Scientist: The target is a WhiB family transcriptional regulator, and the binder is a 63-residue minibinder.

Target sequence: MSNPYSLPLPEPESWTNQAKCGQRYYDEVDKNYKNVYDPDLWFPPRDKALYKPIADKAKAICFGKDGKGECPVRMQCLMFADAEDEVHGIWGGMSHRERNALKRKAKKSGTTLEELAKKASRQP

Starting binder: HLSEKEKLALALEKIKKEVKKLKKKDDVLDVVLRVLKEHNVKANAPLIHAVKKMMEKEWDKAQ

Here is the predicted structure of the unmutated complex.
Amino acid sequence: MSNPYSLPLPEPESWTNQAKCGQRYYDEVDKNYKNVYDPDLWFPPRDKALYKPIADKAKAICFGKDGKGECPVRMQCLMFADAEDEVHGIWGGMSHRERNALKRKAKKSGTTLEELAKKASRQP
Amino acid sequence: HLSEKEKLALALEKIKKEVKKLKKKDDVLDVVLRVLKEHNVKANAPLIHAVKKMMEKEWDKAQ
């Protein structure tokens, strides 16, 4: 039988396995792993009425406001999105607009996005 | 029980088929999110991004 799959599998770096947004739990009834969080939360629709409530949920989870601790790879996630110039979604607890604002602030202050983002974990 | 790689591979094939039918490139992400969830793929933002970029290329080819 020939290769049944036509596309190569993407293989993200190993740190991504620790991301809170990808957390799973084992469902004893279905005998299968299921997502703790709906991944759609991190990719809110562009509709103004729908965007903010969804985005705020994802940000709160990333910063640990749900009482389950800050995402252990929040900084790696933020720096990944910056390197990819990702426009859509919530990355490291920040929208594209927020990330760019922080980058501009870092440039003005003579420091880095990474340094300012470490401090931002105090303020979701 | 399918492995994580098998689940992802099947999801990618379905996404590719559906993406080719889309009229707008902006709709690729919605297909990616839905199909990865349907196939119970362990998905996080970096994986979703990688699949989206791949499928945007597939959409471009179908035009």

Where do they meet?

Colleague: The binder's three helices and a loop cover the target's N-terminal tail and a neighbouring aromatic surface edged with charged residues. All structures and binding outcomes here are predicted rather than measured. Each round mutates the parent, meaning the best design so far.

Scientist: What does E13I do, in the binder's first helix?

Colleague: Predicted binding is reduced. The glutamate lies against target Y5 and S6, hydrogen bonding to the S6 side chain and the backbone of S6 and L7. Isoleucine cannot make those bonds and only grazes L7, which suggests this stretch of tail needs a polar partner.

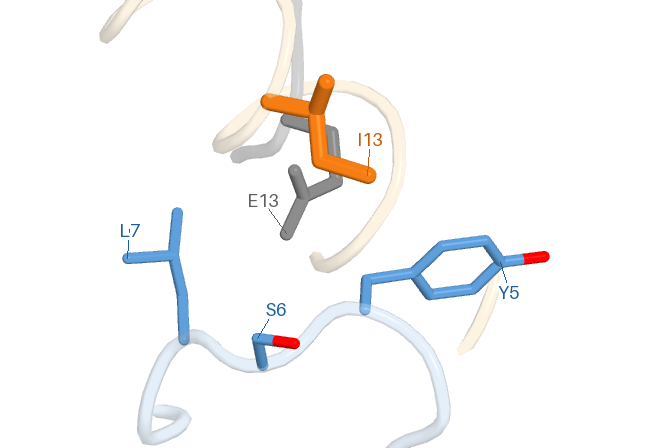
E13I, with the old side chain in gray, the new one in orange and target Y5, S6 and L7 in blue. In every panel, a dashed line is a polar contact in that particular model; the text goes by what most predictions agree on, which may be fewer bonds.

Scientist: And K37R, in the second helix?

Colleague: Computed binding goes down. Arginine keeps the lysine's salt bridges to target D38 and D40, so the local contacts don't explain it. Elsewhere, binder N40 loses its hydrogen bond to the backbone of target Y33.

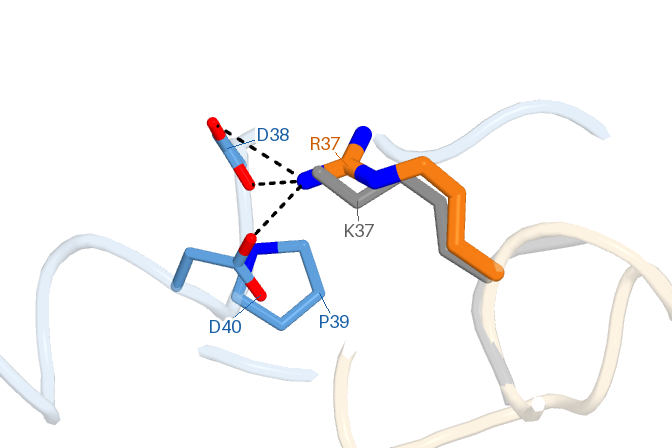
K37R beside target D38, P39 and D40.

Scientist: What about K37A?

Colleague: The modelled interaction gets weaker. Alanine has neither the reach nor the charge to pair with target D38 and D40, and the binder can no longer be placed reliably. Losing those salt bridges is a likely cause.

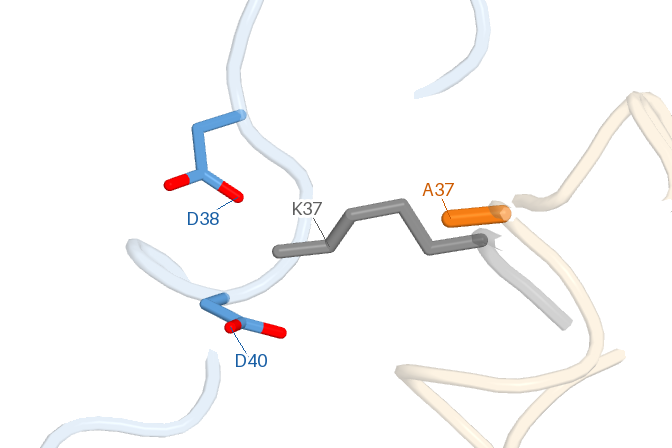
K37A with target D38 and D40.

Scientist: How does V51H fare, in the third helix?

Colleague: Predicted binding is essentially unchanged. Valine only brushes target P10, while histidine hydrogen bonds to target Y5 and the binder shifts. It gains contacts with target N32, K34 and P39 but gives up some packing on L7 and L9, perhaps an even trade. The starting design remains the parent.

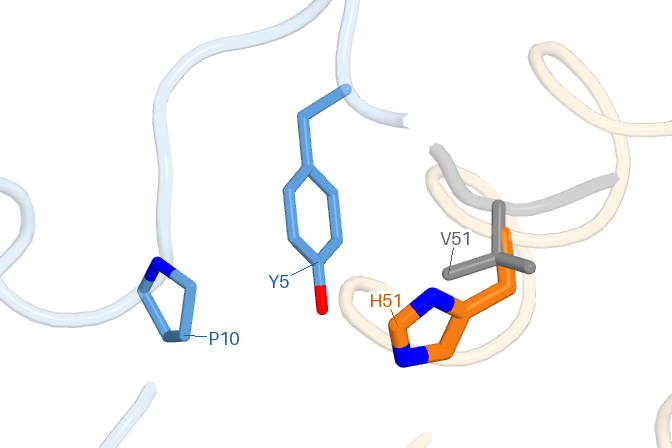
V51H with target Y5 and P10.

Scientist: What happens with L10E and L47K together?

Colleague: The pair is inferior by the score. In the parent, binder L10 in the first helix rests on target Y5, and binder L47 in the third covers target P10 and P12. The mutant's placement is uncertain. Charges probably suit those ring surfaces poorly, but neither mutation can be blamed alone.

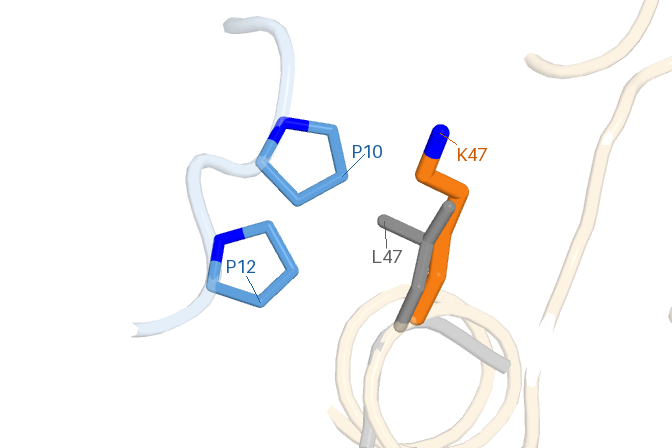
L47K near target P10 and P12.

Scientist: What does K37N give?

Colleague: It lowers computed binding and leaves no dependable pose. Asparagine is polar, but it is short and neutral, so it apparently cannot stand in for lysine's salt bridges to target D38 and D40.

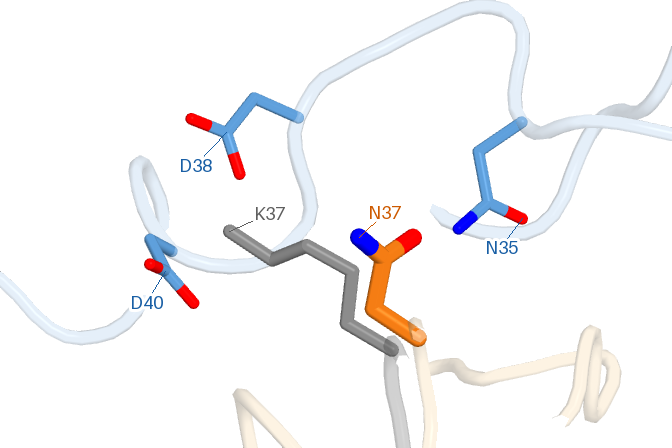
K37N with target N35, D38 and D40.

Scientist: And A9D, in the first helix?

Colleague: Predicted binding is reduced. The alanine sits against target Y5, whereas with aspartate the binder's position becomes unclear. A carboxylate may be costly to strip of water beside that aromatic ring.

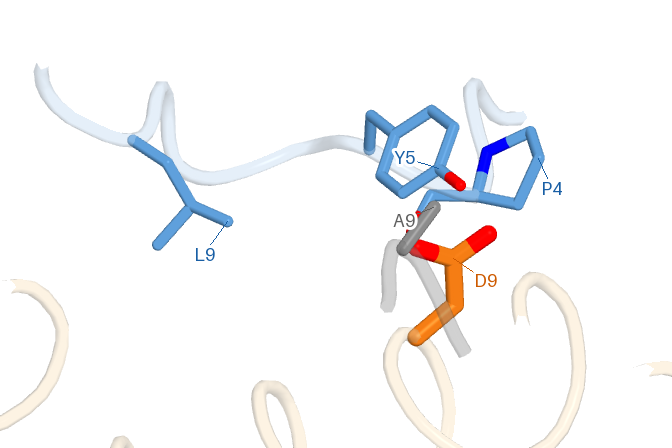
A9D alongside target P4, Y5 and L9.

Scientist: What about E4Q, near the start of that helix?

Colleague: The modelled interaction weakens. Glutamate forms a salt bridge with target R24, which the similarly sized but neutral glutamine hardly reaches. Binder N40 also loses hydrogen bonds to target R24 and the Y33 backbone, so the charge may help organize this edge of the site.

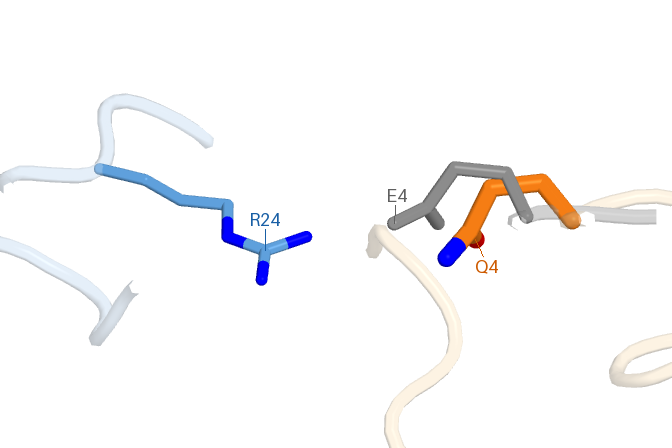
E4Q next to target R24.

Scientist: How does A43S do, in the loop before the third helix?

Colleague: Predicted binding is improved, and this becomes the parent. Alanine lightly touches target C21 and G22, and serine extends that glancing contact to N35 and P39. No new hydrogen bond appears, so the contacts offer little explanation.

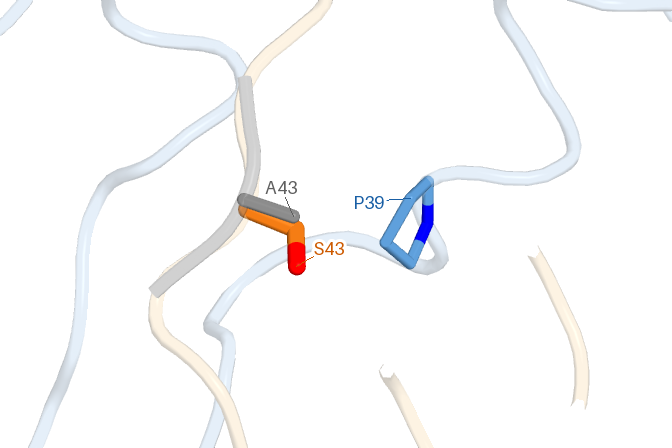
A43S beside target P39.

Scientist: On that parent, what do K5R and A50G do?

Colleague: Computed binding stays level, and neither is kept. In the first helix, arginine retains the lysine's packing on target L9 and adds a salt bridge to target E11. In the third, glycine gives up alanine's faint touch on target P10. The bridge from binder D26 to target R46 also goes. Gains and losses may cancel.

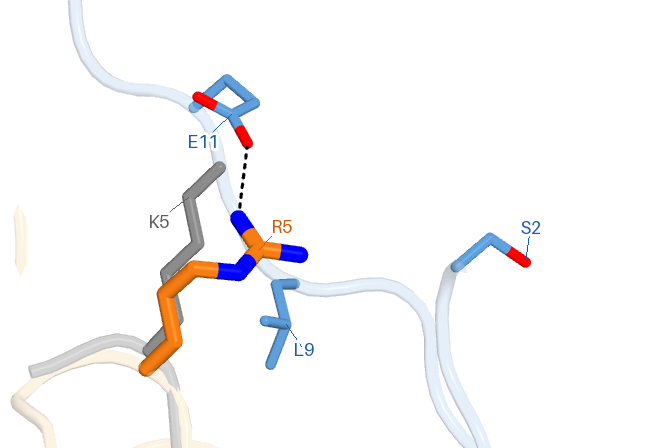
K5R with target S2, L9 and E11.

Scientist: And K37E?

Colleague: Computed binding goes down sharply. The parent's lysine bridges target D38 and D40 and leans on P39, while the mutant has no trustworthy placement. Glutamate presumably replaces attraction with repulsion, which fits a larger loss than with the neutral substitutions.

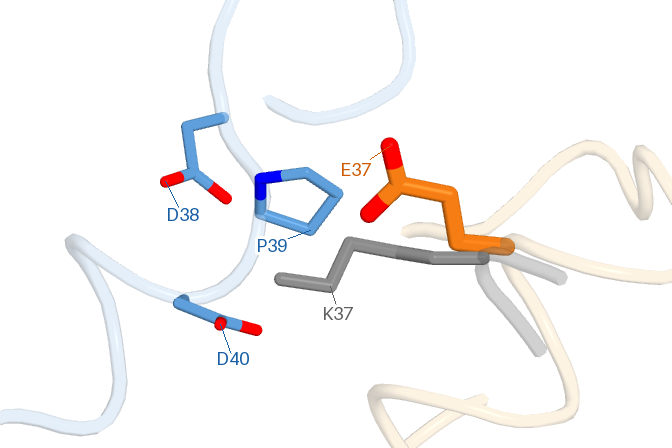
K37E with target D38, P39 and D40.

Scientist: What comes of pairing A9N with E13H?

Colleague: Predicted binding is about the same, so the parent stays. Asparagine trades alanine's packing on target Y5 for light contact with Y5, L7 and L9. Histidine lies against target S6 and keeps a hydrogen bond to its backbone, though the bonds from binder positions 13 and 16 to its side chain disappear. That backbone bond may be what isoleucine lacks, and neutral asparagine may be easier to accommodate than aspartate, but this round isolates neither mutation.

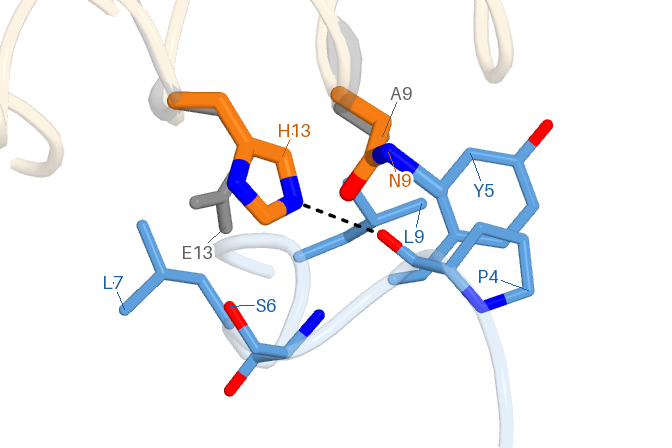
E13H and A9N with target P4, Y5, S6, L7 and L9.

Scientist: What about D26N, in the second helix?

Colleague: The modelled interaction holds steady, and the mutation is not carried forward. Aspartate's salt bridge with target R46 dwindles to a marginal contact, so that bridge seems to contribute little.

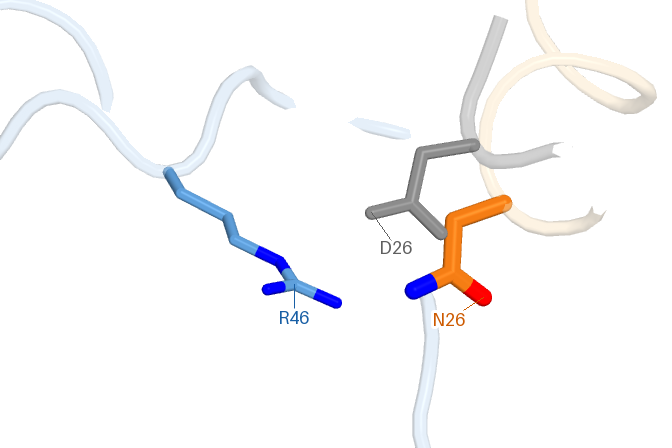
D26N near target R46.

Scientist: How do A50L and K52E fare, both in the third helix?

Colleague: Computed binding goes up, and both join the parent. Where alanine only skims target P10, leucine packs against P10 and P12. At binder position 52, the salt bridge to target E86 is lost and glutamate finds no steady partner. Binder D26 also loses its bridge to target R46. Better nonpolar coverage of the prolines is a plausible reason for the gain, but the credit belongs to the pair.

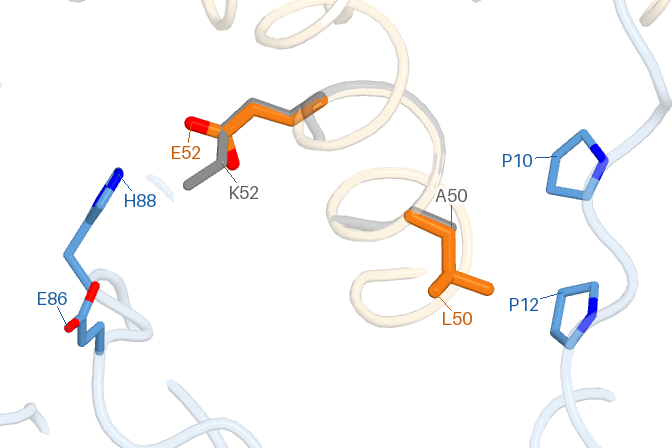
A50L and K52E with target P10, P12, E86 and H88.

Scientist: And A45V, at the start of that helix?

Colleague: The modelled interaction gets stronger, making this the parent. Alanine contacts target F43 and W91, and valine reaches C21 and W42 as well, probably filling this hydrophobic patch more fully. Along the helix, binder H49 gains packing on target V87, binder E52 hydrogen bonds to target H88, and binder K53 to the backbone of target E86. Binder P46 loses its packing on target F80.

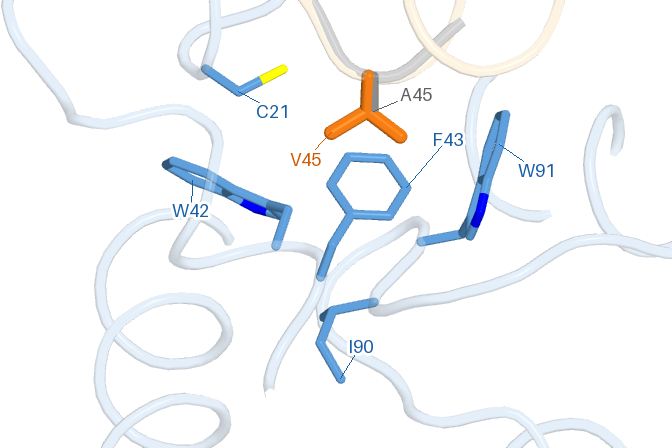
A45V among target C21, W42, F43, I90 and W91.

Scientist: What does V45S do there?

Colleague: Predicted binding is reduced, so valine stays. Serine packs only against target F43 and W91, as alanine does, and the hydrogen bonds just gained by binder E52 and K53 vanish. This supports the idea that nonpolar bulk matters here.

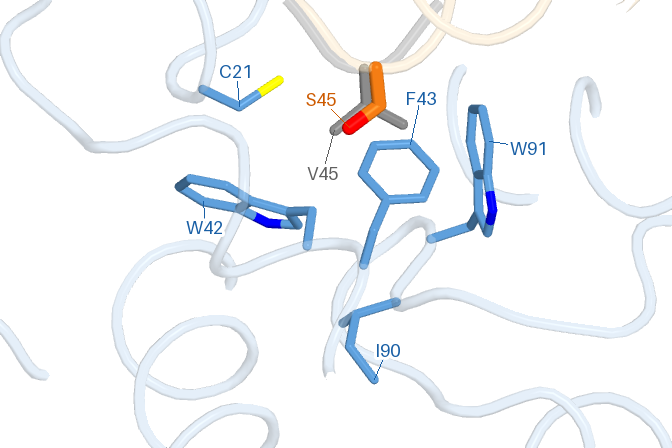
V45S among target C21, W42, F43, I90 and W91.

Scientist: What about L33W, in the second helix?

Colleague: It is far inferior by the score. Leucine rests against target F43, and with tryptophan no reliable arrangement emerges. The large, rigid ring may not fit the space that leucine occupies.

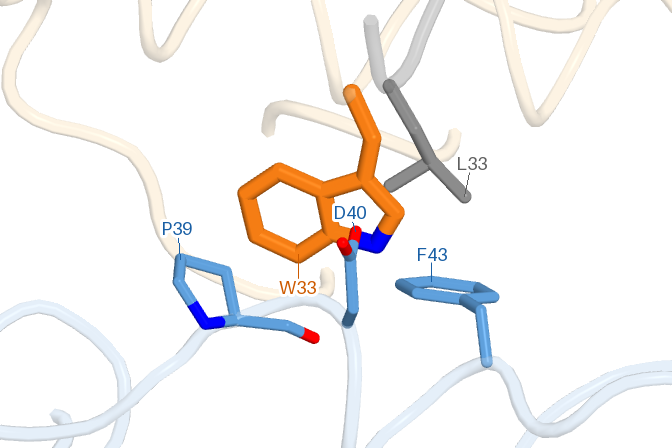
L33W beside target P39, D40 and F43.

Scientist: Which design is best overall?

Colleague: The one carrying A43S, A45V, A50L and K52E. Its predicted binding is greatly improved over the start, and its interface is modelled with confidence.

Final binder: HLSEKEKLALALEKIKKEVKKLKKKDDVLDVVLRVLKEHNVKSNVPLIHLVEKMMEKEWDKAQ

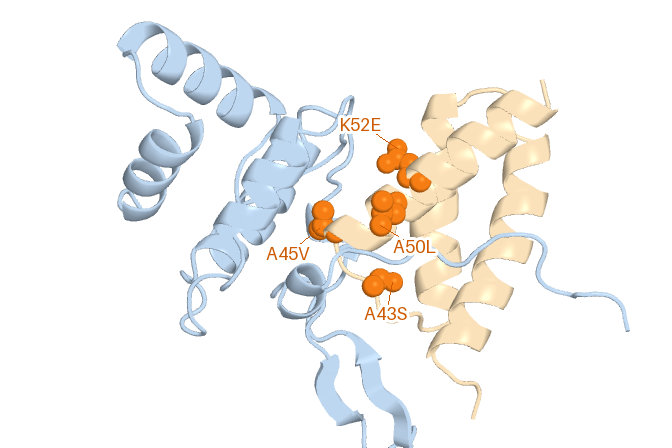
The final complex, with the target pale blue, the binder pale orange and the side chains of A43S, A45V, A50L and K52E as orange spheres.

Scientist: So what does this target want from a binder?

Colleague: The predictions favor moderately sized nonpolar side chains on its aromatic patch: binder V45 against target C21, W42, F43 and W91, and binder L33 against F43. They also favor leucines at binder positions 47 and 50 over target P10 and P12, though that evidence comes from paired mutations, and serine at binder position 43, for unclear reasons.

Around that core, they favor lysine specifically at binder position 37 for target D38 and D40, glutamate at position 4 for target R24, and a side chain at position 13 that can hydrogen bond to the tail's backbone. The salt bridge from binder D26 looks dispensable.

On the binder, the predictions argue most strongly against an acid at 37 or tryptophan at 33. They also disfavor serine at 45, isoleucine at 13, aspartate at 9, and charging 10 and 47 together.